# Side-chain recognition between a minibinder and Clostridium FlgN

The starting design was a 77-residue minibinder, with two helices and two strands, modelled against the FlgN protein from Clostridium.

Target sequence: MEQMELDMRQVLKLLEKRYASILEIARLTRELEDALGRDDRASALLTLQMRADEMAKADEYMEEIWKMGESNAQNLQKLRWLFRTEPSAASEEGEEERAVYSLRKKICQMVERLQASDKRLSQRVAGLKSYYGTTIKI

Starting binder sequence: SLKKEFYKAVKEVKEKLDEDVLLLATLTVKEGKVTLNINVGMFGDYEISEESKKAIDEFVKNAIKIAIELAEEVKKQ

All structures and binding outcomes described here were computed, and none was measured.

The binder's second strand paired with a strand at the target's C-terminal end, K129 to I138, through backbone hydrogen bonds from binder V34, L36, I38, V40 and M42. Its second helix covered target Y131, Y132, I136 and I138. On the first strand, binder L22 and L24 met a nonpolar patch formed by target L45, L48, L121 and V125, while the first helix lay beside target M55, D59 and E63.

Each variant below carried one or more swaps in the binder and was compared with the current lead, the best design up to that point.

## 1. K33A

The K33A variant was predicted to bind about as tightly as the starting design, which remained the lead. The lysine, on the second strand, had only grazed target I138, and alanine rested against target K137. The long charged side chain appeared to contribute little.

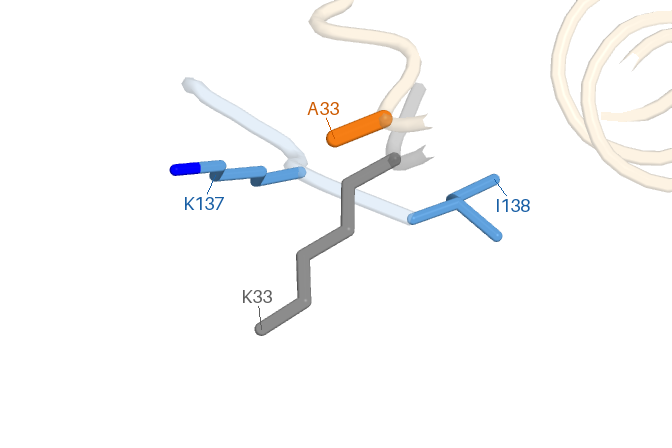
K33A beside target K137 and I138, with the old side chain gray, the new one orange and target residues blue. In every panel, a dashed line is a polar contact in that particular model; a bond that most other predictions lack is treated as absent in the text.

## 2. L24N and M42Q

Together, L24N and M42Q left predicted binding essentially unchanged and were not kept. On the first strand, asparagine 24 gave up target V125, retained target L121, reached target L48 and hydrogen-bonded to target R51. On the second, glutamine 42 kept the backbone bond to target K129 but no longer touched target Y131. Polar gains may have offset the lost nonpolar contact.

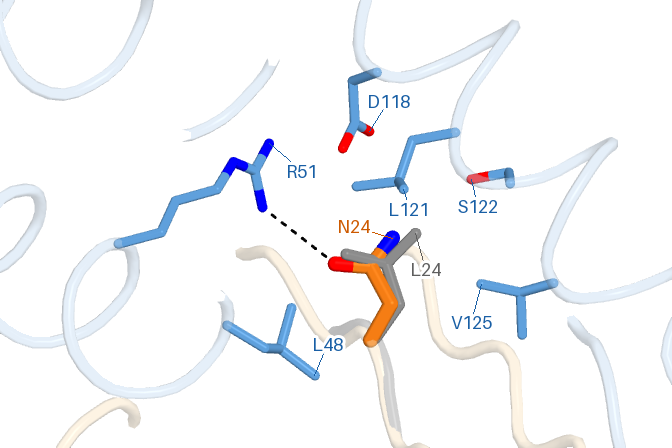
L24N among target L48, R51, L121 and V125.

## 3. K3L

K3L made no appreciable difference to predicted binding, and the lead stood. In the first helix, leucine still lay against target D59 but could not form the lysine's salt bridge. Binder S1 also lost its hydrogen bond to target E63, while binder T26 met target D118. The ion pair seemed dispensable here.

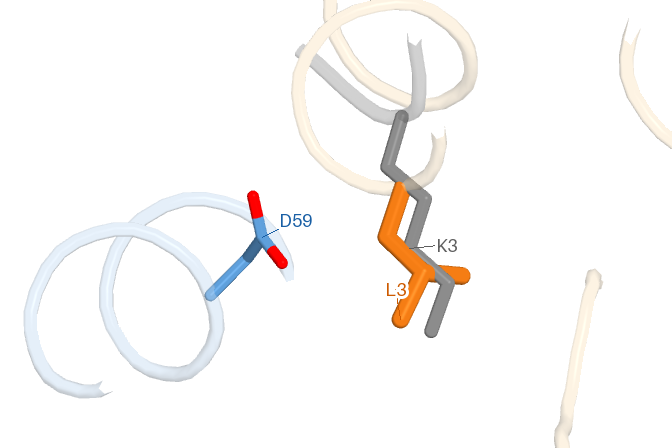
K3L next to target D59.

## 4. E19D, L24A and Y46K

The variant combining E19D, L24A and Y46K was predicted to bind more weakly and was set aside. It could not be placed reliably on the target, so its contacts were unknown. In the lead's loops, E19 had brushed target L45 and Y46 had made a backbone hydrogen bond to target K129. Trimming L24, which had covered target L121 and V125, was a plausible cost, but no single swap could be blamed.

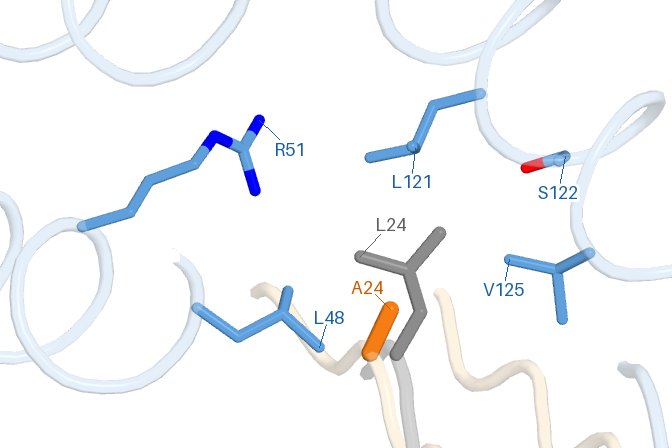
L24A with target L48, R51, L121 and V125.

## 5. T28R

With T28R alone, the binder was predicted to bind more tightly, and this variant became the current lead. Threonine on the first strand had made no lasting contact with the target. Arginine reached target Q115 and formed a salt bridge with target D118. Its length and positive charge probably let it engage an acidic group beyond the reach of threonine.

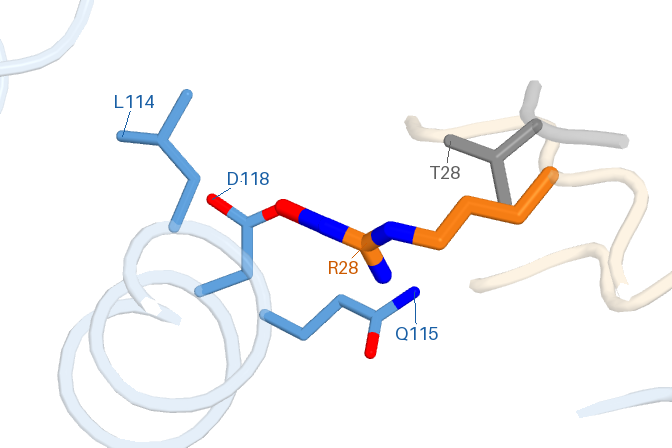
T28R facing target L114, Q115 and D118.

## 6. L22F, I38M and Y46F

Weaker binding was predicted for L22F, I38M and Y46F, so none was retained. On the first strand, phenylalanine 22 exchanged target L45 for target L32 and L36. Methionine 38 preserved the isoleucine's contacts with target Y132 and T134, while loop residue 46 lost its backbone hydrogen bond to target K129. Broader nonpolar contact at one position was evidently not enough to improve the whole.

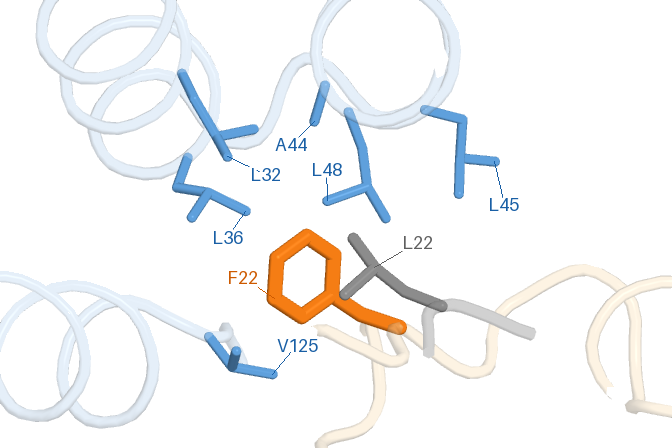
L22F among target L32, L36, L45, L48 and V125.

## 7. I38P and M42V

The I38P and M42V variant was predicted to bind far more weakly and was discarded. No dependable model of its complex emerged. Both original residues had belonged to the strand pairing, I38 bonding to target T134 and M42 to target K129. Proline lacks an amide hydrogen and restricts the backbone, so its arrival in the middle of that pairing was the likelier cause, although valine was not tested separately.

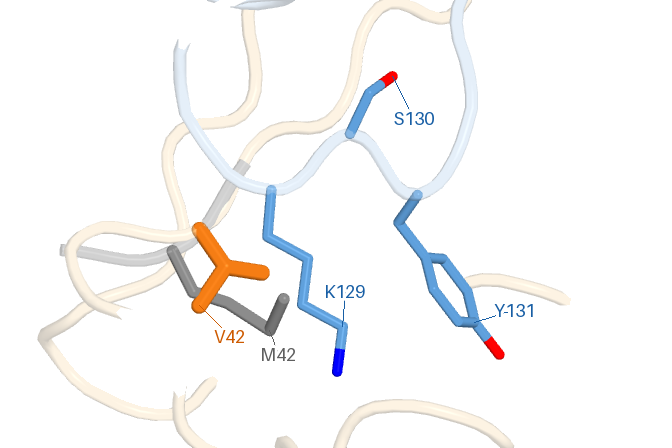
M42V alongside target K129, S130 and Y131.

## 8. L24I, K30N and G41Y

The swaps L24I, K30N and G41Y gave a variant predicted to bind far more tightly, and all three joined R28 in the current lead. Glycine 41, on the second strand, had only skimmed the target. Tyrosine lay against target L121, V125, L128 and S130 and hydrogen-bonded to the backbone of target L121, a setting suited to a ring with a polar tip.

On the first strand, asparagine 30 replaced a marginal contact with target Q115 by a hydrogen bond to target R18 and packing against target V111. Isoleucine 24 touched target L48 in place of target L121, S122 and V125. Binder E31 also gained a salt bridge to target R104. Filling the space beside the glycine was an attractive explanation, but the credit belonged to the set.

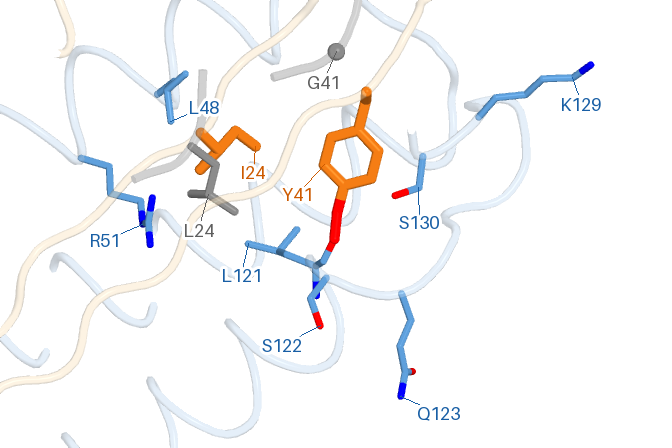
G41Y and L24I with target L48, R51, L121, S122 and S130.

## 9. E31Q, K33L and K76R

Predicted binding held steady with E31Q, K33L and K76R, and the lead was unchanged. In the loop between the strands, glutamine 31 lost the salt bridge to target R104 but stayed against target C108, suggesting that the charge was not essential. Leucine 33 remained at the fringe of target I138, and arginine 76, in the second helix, lost a faint contact with target R80.

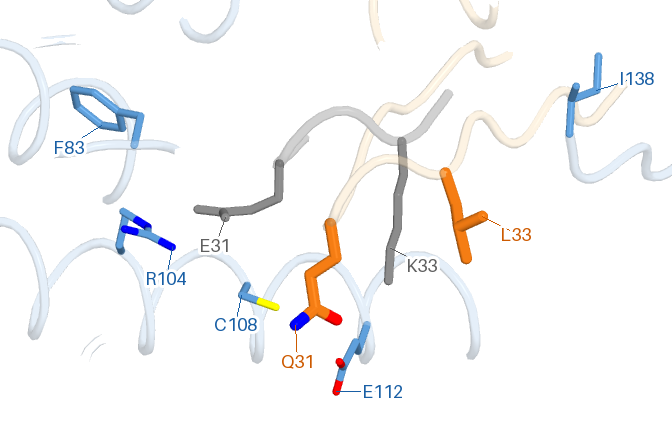
E31Q and K33L near target R104, C108 and I138.

## 10. I24Y, N39L and Y41V

A variant bearing I24Y, N39L and Y41V was predicted to bind more weakly and was dropped. Tyrosine 24 made extensive contacts, including hydrogen bonds to target R51 and D118. On the second strand, however, leucine 39 lost the hydrogen bond to the backbone of target S122, and valine 41 lost target L121 and V125. Those losses may have outweighed the gains, or position 24 may have accommodated a ring poorly.

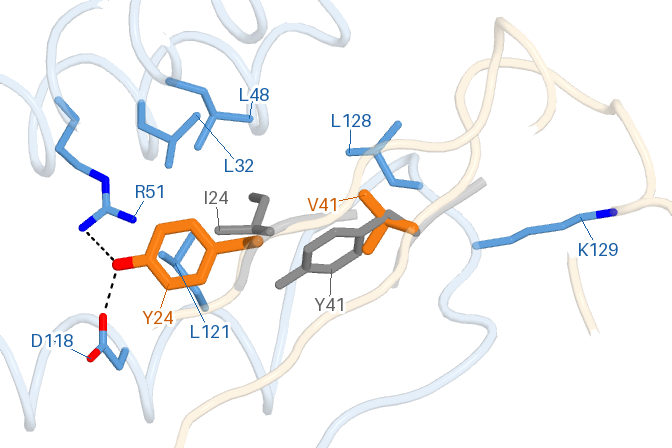
Y41V and I24Y with target L48, R51, D118, L121 and L128.

## 11. N30K, E31N and M42L

For N30K, E31N and M42L, the prediction was much weaker binding, and the lead stayed. Restoring lysine 30 removed the contacts with target R18 and V111, while asparagine 31 reached neither target R104 nor C108. Leucine 42 kept its backbone bond to target K129 and added contact with target Y131. The damage therefore seemed to lie around the turn between the binder's strands.

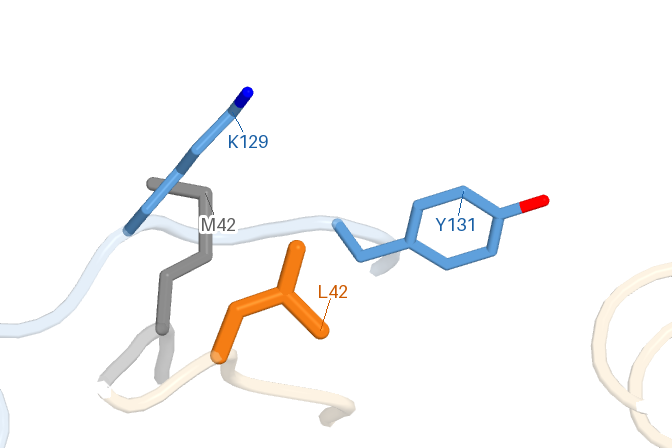
M42L beside target K129 and Y131.

## 12. V34P and L36F

V34P with L36F was predicted to bind about as well as the current lead and was not adopted. Both positions kept their backbone hydrogen bonds, to target I138 and I136 respectively, and phenylalanine covered target I136 as leucine had. Proline can still accept a hydrogen bond through its carbonyl, which may explain why it was tolerated at the end of the pairing.

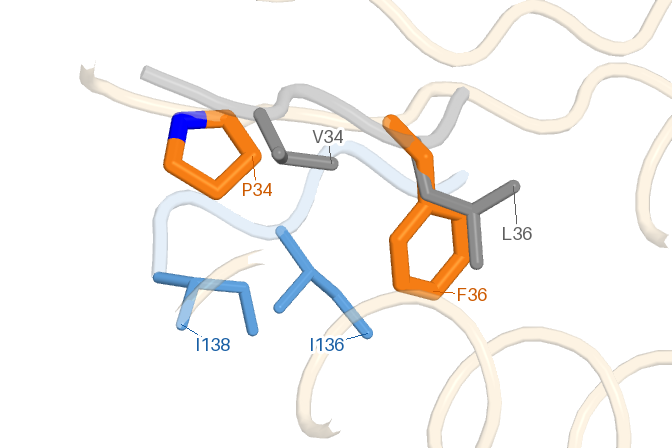
L36F and V34P opposite target I136 and I138.

## 13. M42L and F43A

The pair M42L and F43A was predicted to tighten binding, and both entered the current lead. Leucine 42 again added contact with target Y131 while preserving the backbone bond to target K129. In the following loop, phenylalanine 43 had rested on target R41 and L128, whereas alanine only brushed target G127 and L128. Binder D20 also lost its salt bridge to target R41. Leucine's packing may have helped, but the contacts did not fully explain the gain.

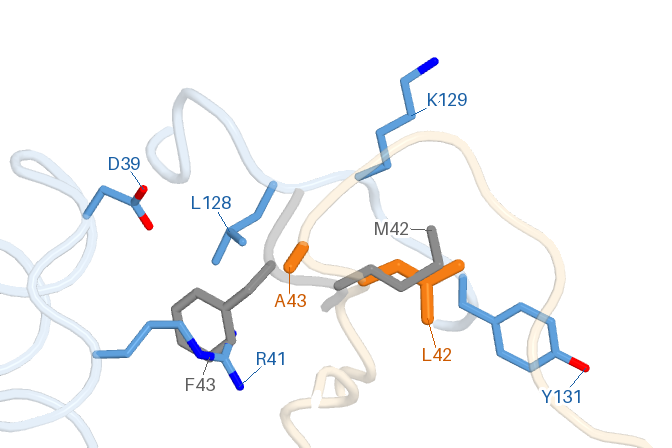
M42L and F43A near target R41, L128, K129 and Y131.

## 14. I24H, L36Y and K53R

With I24H, L36Y and K53R, the binder was predicted to bind far more weakly, and the swaps were abandoned. Histidine 24 kept target L48 and hydrogen-bonded to target R51, tyrosine 36 added target I138, and residue 53 in the second helix still scarcely reached target Y131. Binder I64 lost target I136, and binder R28 lost target L114. Burying polar groups among nonpolar residues may have been costly, but the contacts identified no clear cause.

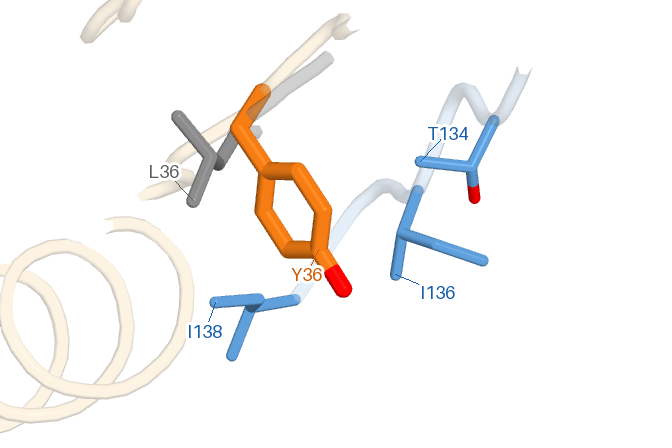
L36Y alongside target T134, I136 and I138.

## 15. Y7R and I48L

No real change in predicted binding followed Y7R and I48L, so the lead was retained. Tyrosine 7, in the first helix, had grazed target M55, whereas arginine lay against target A56 and formed a salt bridge with target D59. Loop residue 48 kept its contact with target Y131. Binder V29 and N30 lost their hydrogen bonds to target R18, perhaps cancelling the benefit.

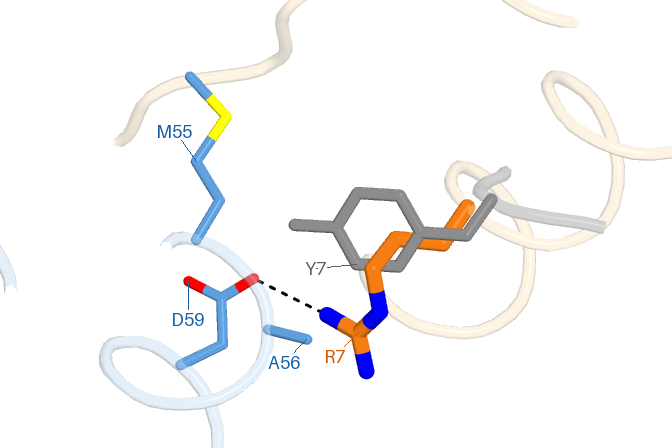
Y7R facing target M55, A56 and D59.

## 16. A67F

The single swap A67F was predicted to weaken binding and was rejected. Alanine in the second helix had only just reached target I138, while phenylalanine contacted target I136, K137 and I138. More contact thus accompanied a poorer result. The ring may have crowded the place where the target's strand met the binder's helix.

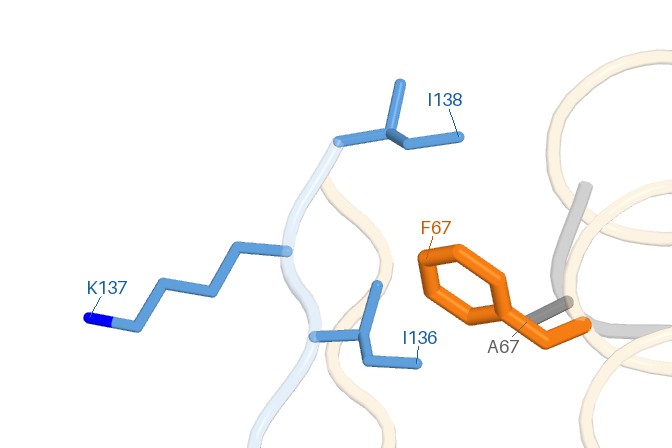
A67F beside target I136, K137 and I138.

## 17. L27I, E31D and I68L

Combining L27I, E31D and I68L led to far weaker predicted binding, and the lead stood. The binder shifted on the target. Isoleucine 27, on the first strand, lost a slight contact with target M55, and aspartate 31 lost target R104 and C108, while leucine 68 in the second helix settled against target I138. Aspartate keeps glutamate's charge but is one carbon shorter, so reach may have mattered, though the shift and the accompanying swaps left this uncertain.

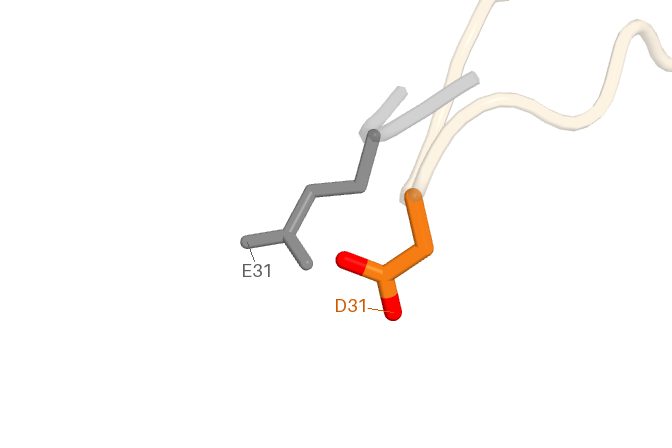
E31D, with the old binder laid onto the new pose and no target residue near enough to draw.

## 18. K3L, Y7R and I68L

The variant with K3L, Y7R and I68L was predicted to bind more tightly and became the current lead. The salt bridge to target D59 passed from binder position 3 to arginine 7, which also met target A56, while leucine 3 stayed against target D59. Leucine 68 turned a glancing contact with target I138 into firmer packing, and binder S1 regained its hydrogen bond to target E63. Each swap had appeared earlier in a variant that brought no improvement, suggesting that their value depended on the combination.

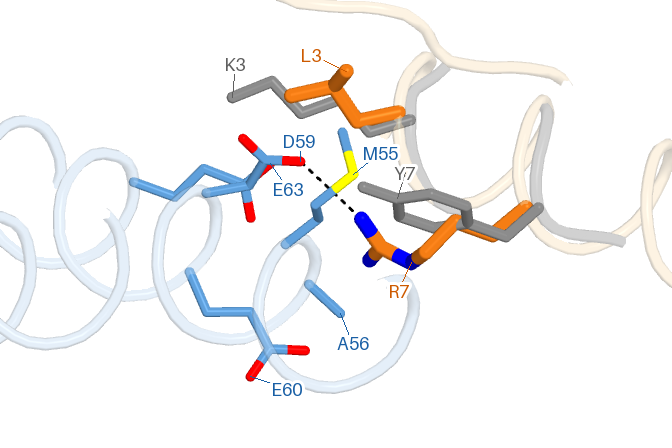
Y7R and K3L with target M55, A56, D59 and E63.

## 19. L36F, V40Y and Q77E

L36F, V40Y and Q77E together were predicted to make the binder bind more weakly, and were not kept. Tyrosine 40 touched target Y132 and G133 but lost the valine's backbone bonds to target Y131 and Y132. The pairing also came undone at binder positions 34, 36 and 38, and the terminal glutamate lost contact with target W66. Because L36F had been tolerated earlier, bulk at position 40 was the more likely disruption.

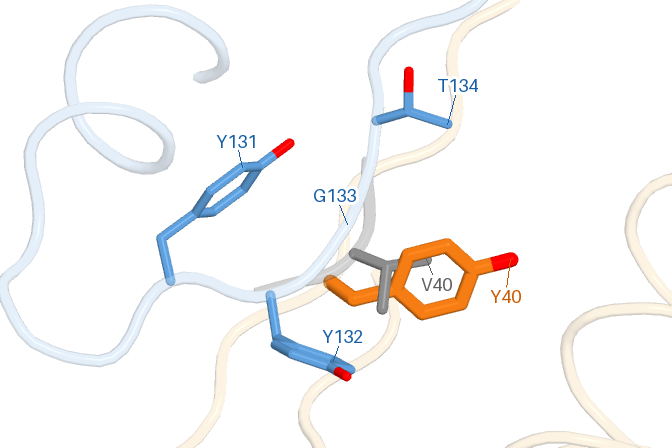
V40Y opposite target Y131, Y132, G133 and T134.

## The resulting design

The best design overall was variant 18, predicted to bind far more tightly than the start, with a confidently modelled interface. It carried K3L, Y7R, L24I, T28R, K30N, G41Y, M42L, F43A and I68L.

Final binder sequence: SLLKEFRKAVKEVKEKLDEDVLLIATLRVNEGKVTLNINVYLAGDYEISEESKKAIDEFVKNAIKIALELAEEVKKQ

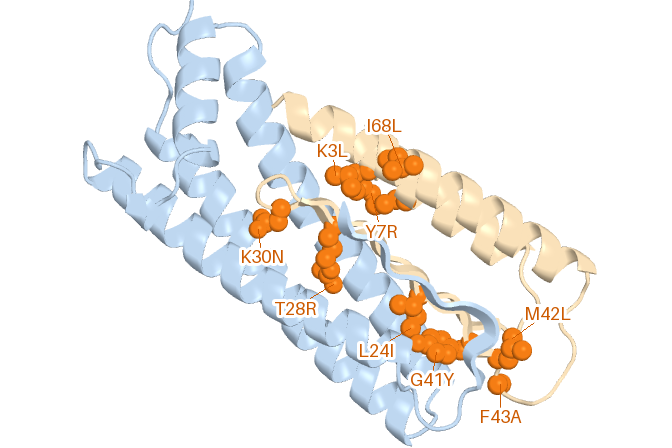
The whole final complex, with the target pale blue, the binder pale orange and side chains that differ from the start as orange spheres.

## What FlgN asked of a binder

The predictions favored an intact backbone pairing with target K129 to I138. Nonpolar side chains of moderate size at binder positions 36, 38, 40 and 42 accompanied it, and aliphatic residues at 56, 60, 64 and 68 covered target Y131, Y132, I136 and I138.

Against the target's helices, the clearest preference was for arginine at binder position 28, reaching target D118. Other preferences emerged only in combinations: tyrosine at 41 against target L121, V125 and L128, isoleucine at 24 beside target L48, asparagine at 30 for target R18, and leucine at 3 with arginine at 7 near target D59. Position 31 appeared to need the length of glutamate or glutamine more than a charge, while alanine sufficed at 43.

The predictions argued against phenylalanine at binder position 67 and, less directly, against proline at 38, tyrosine at 40, rings or alanine at 24, and shorter side chains at 31 or 41. Added contacts alone were a poor guide to predicted affinity, and the favored designs extended their side chains toward the helices while leaving the paired strand in place.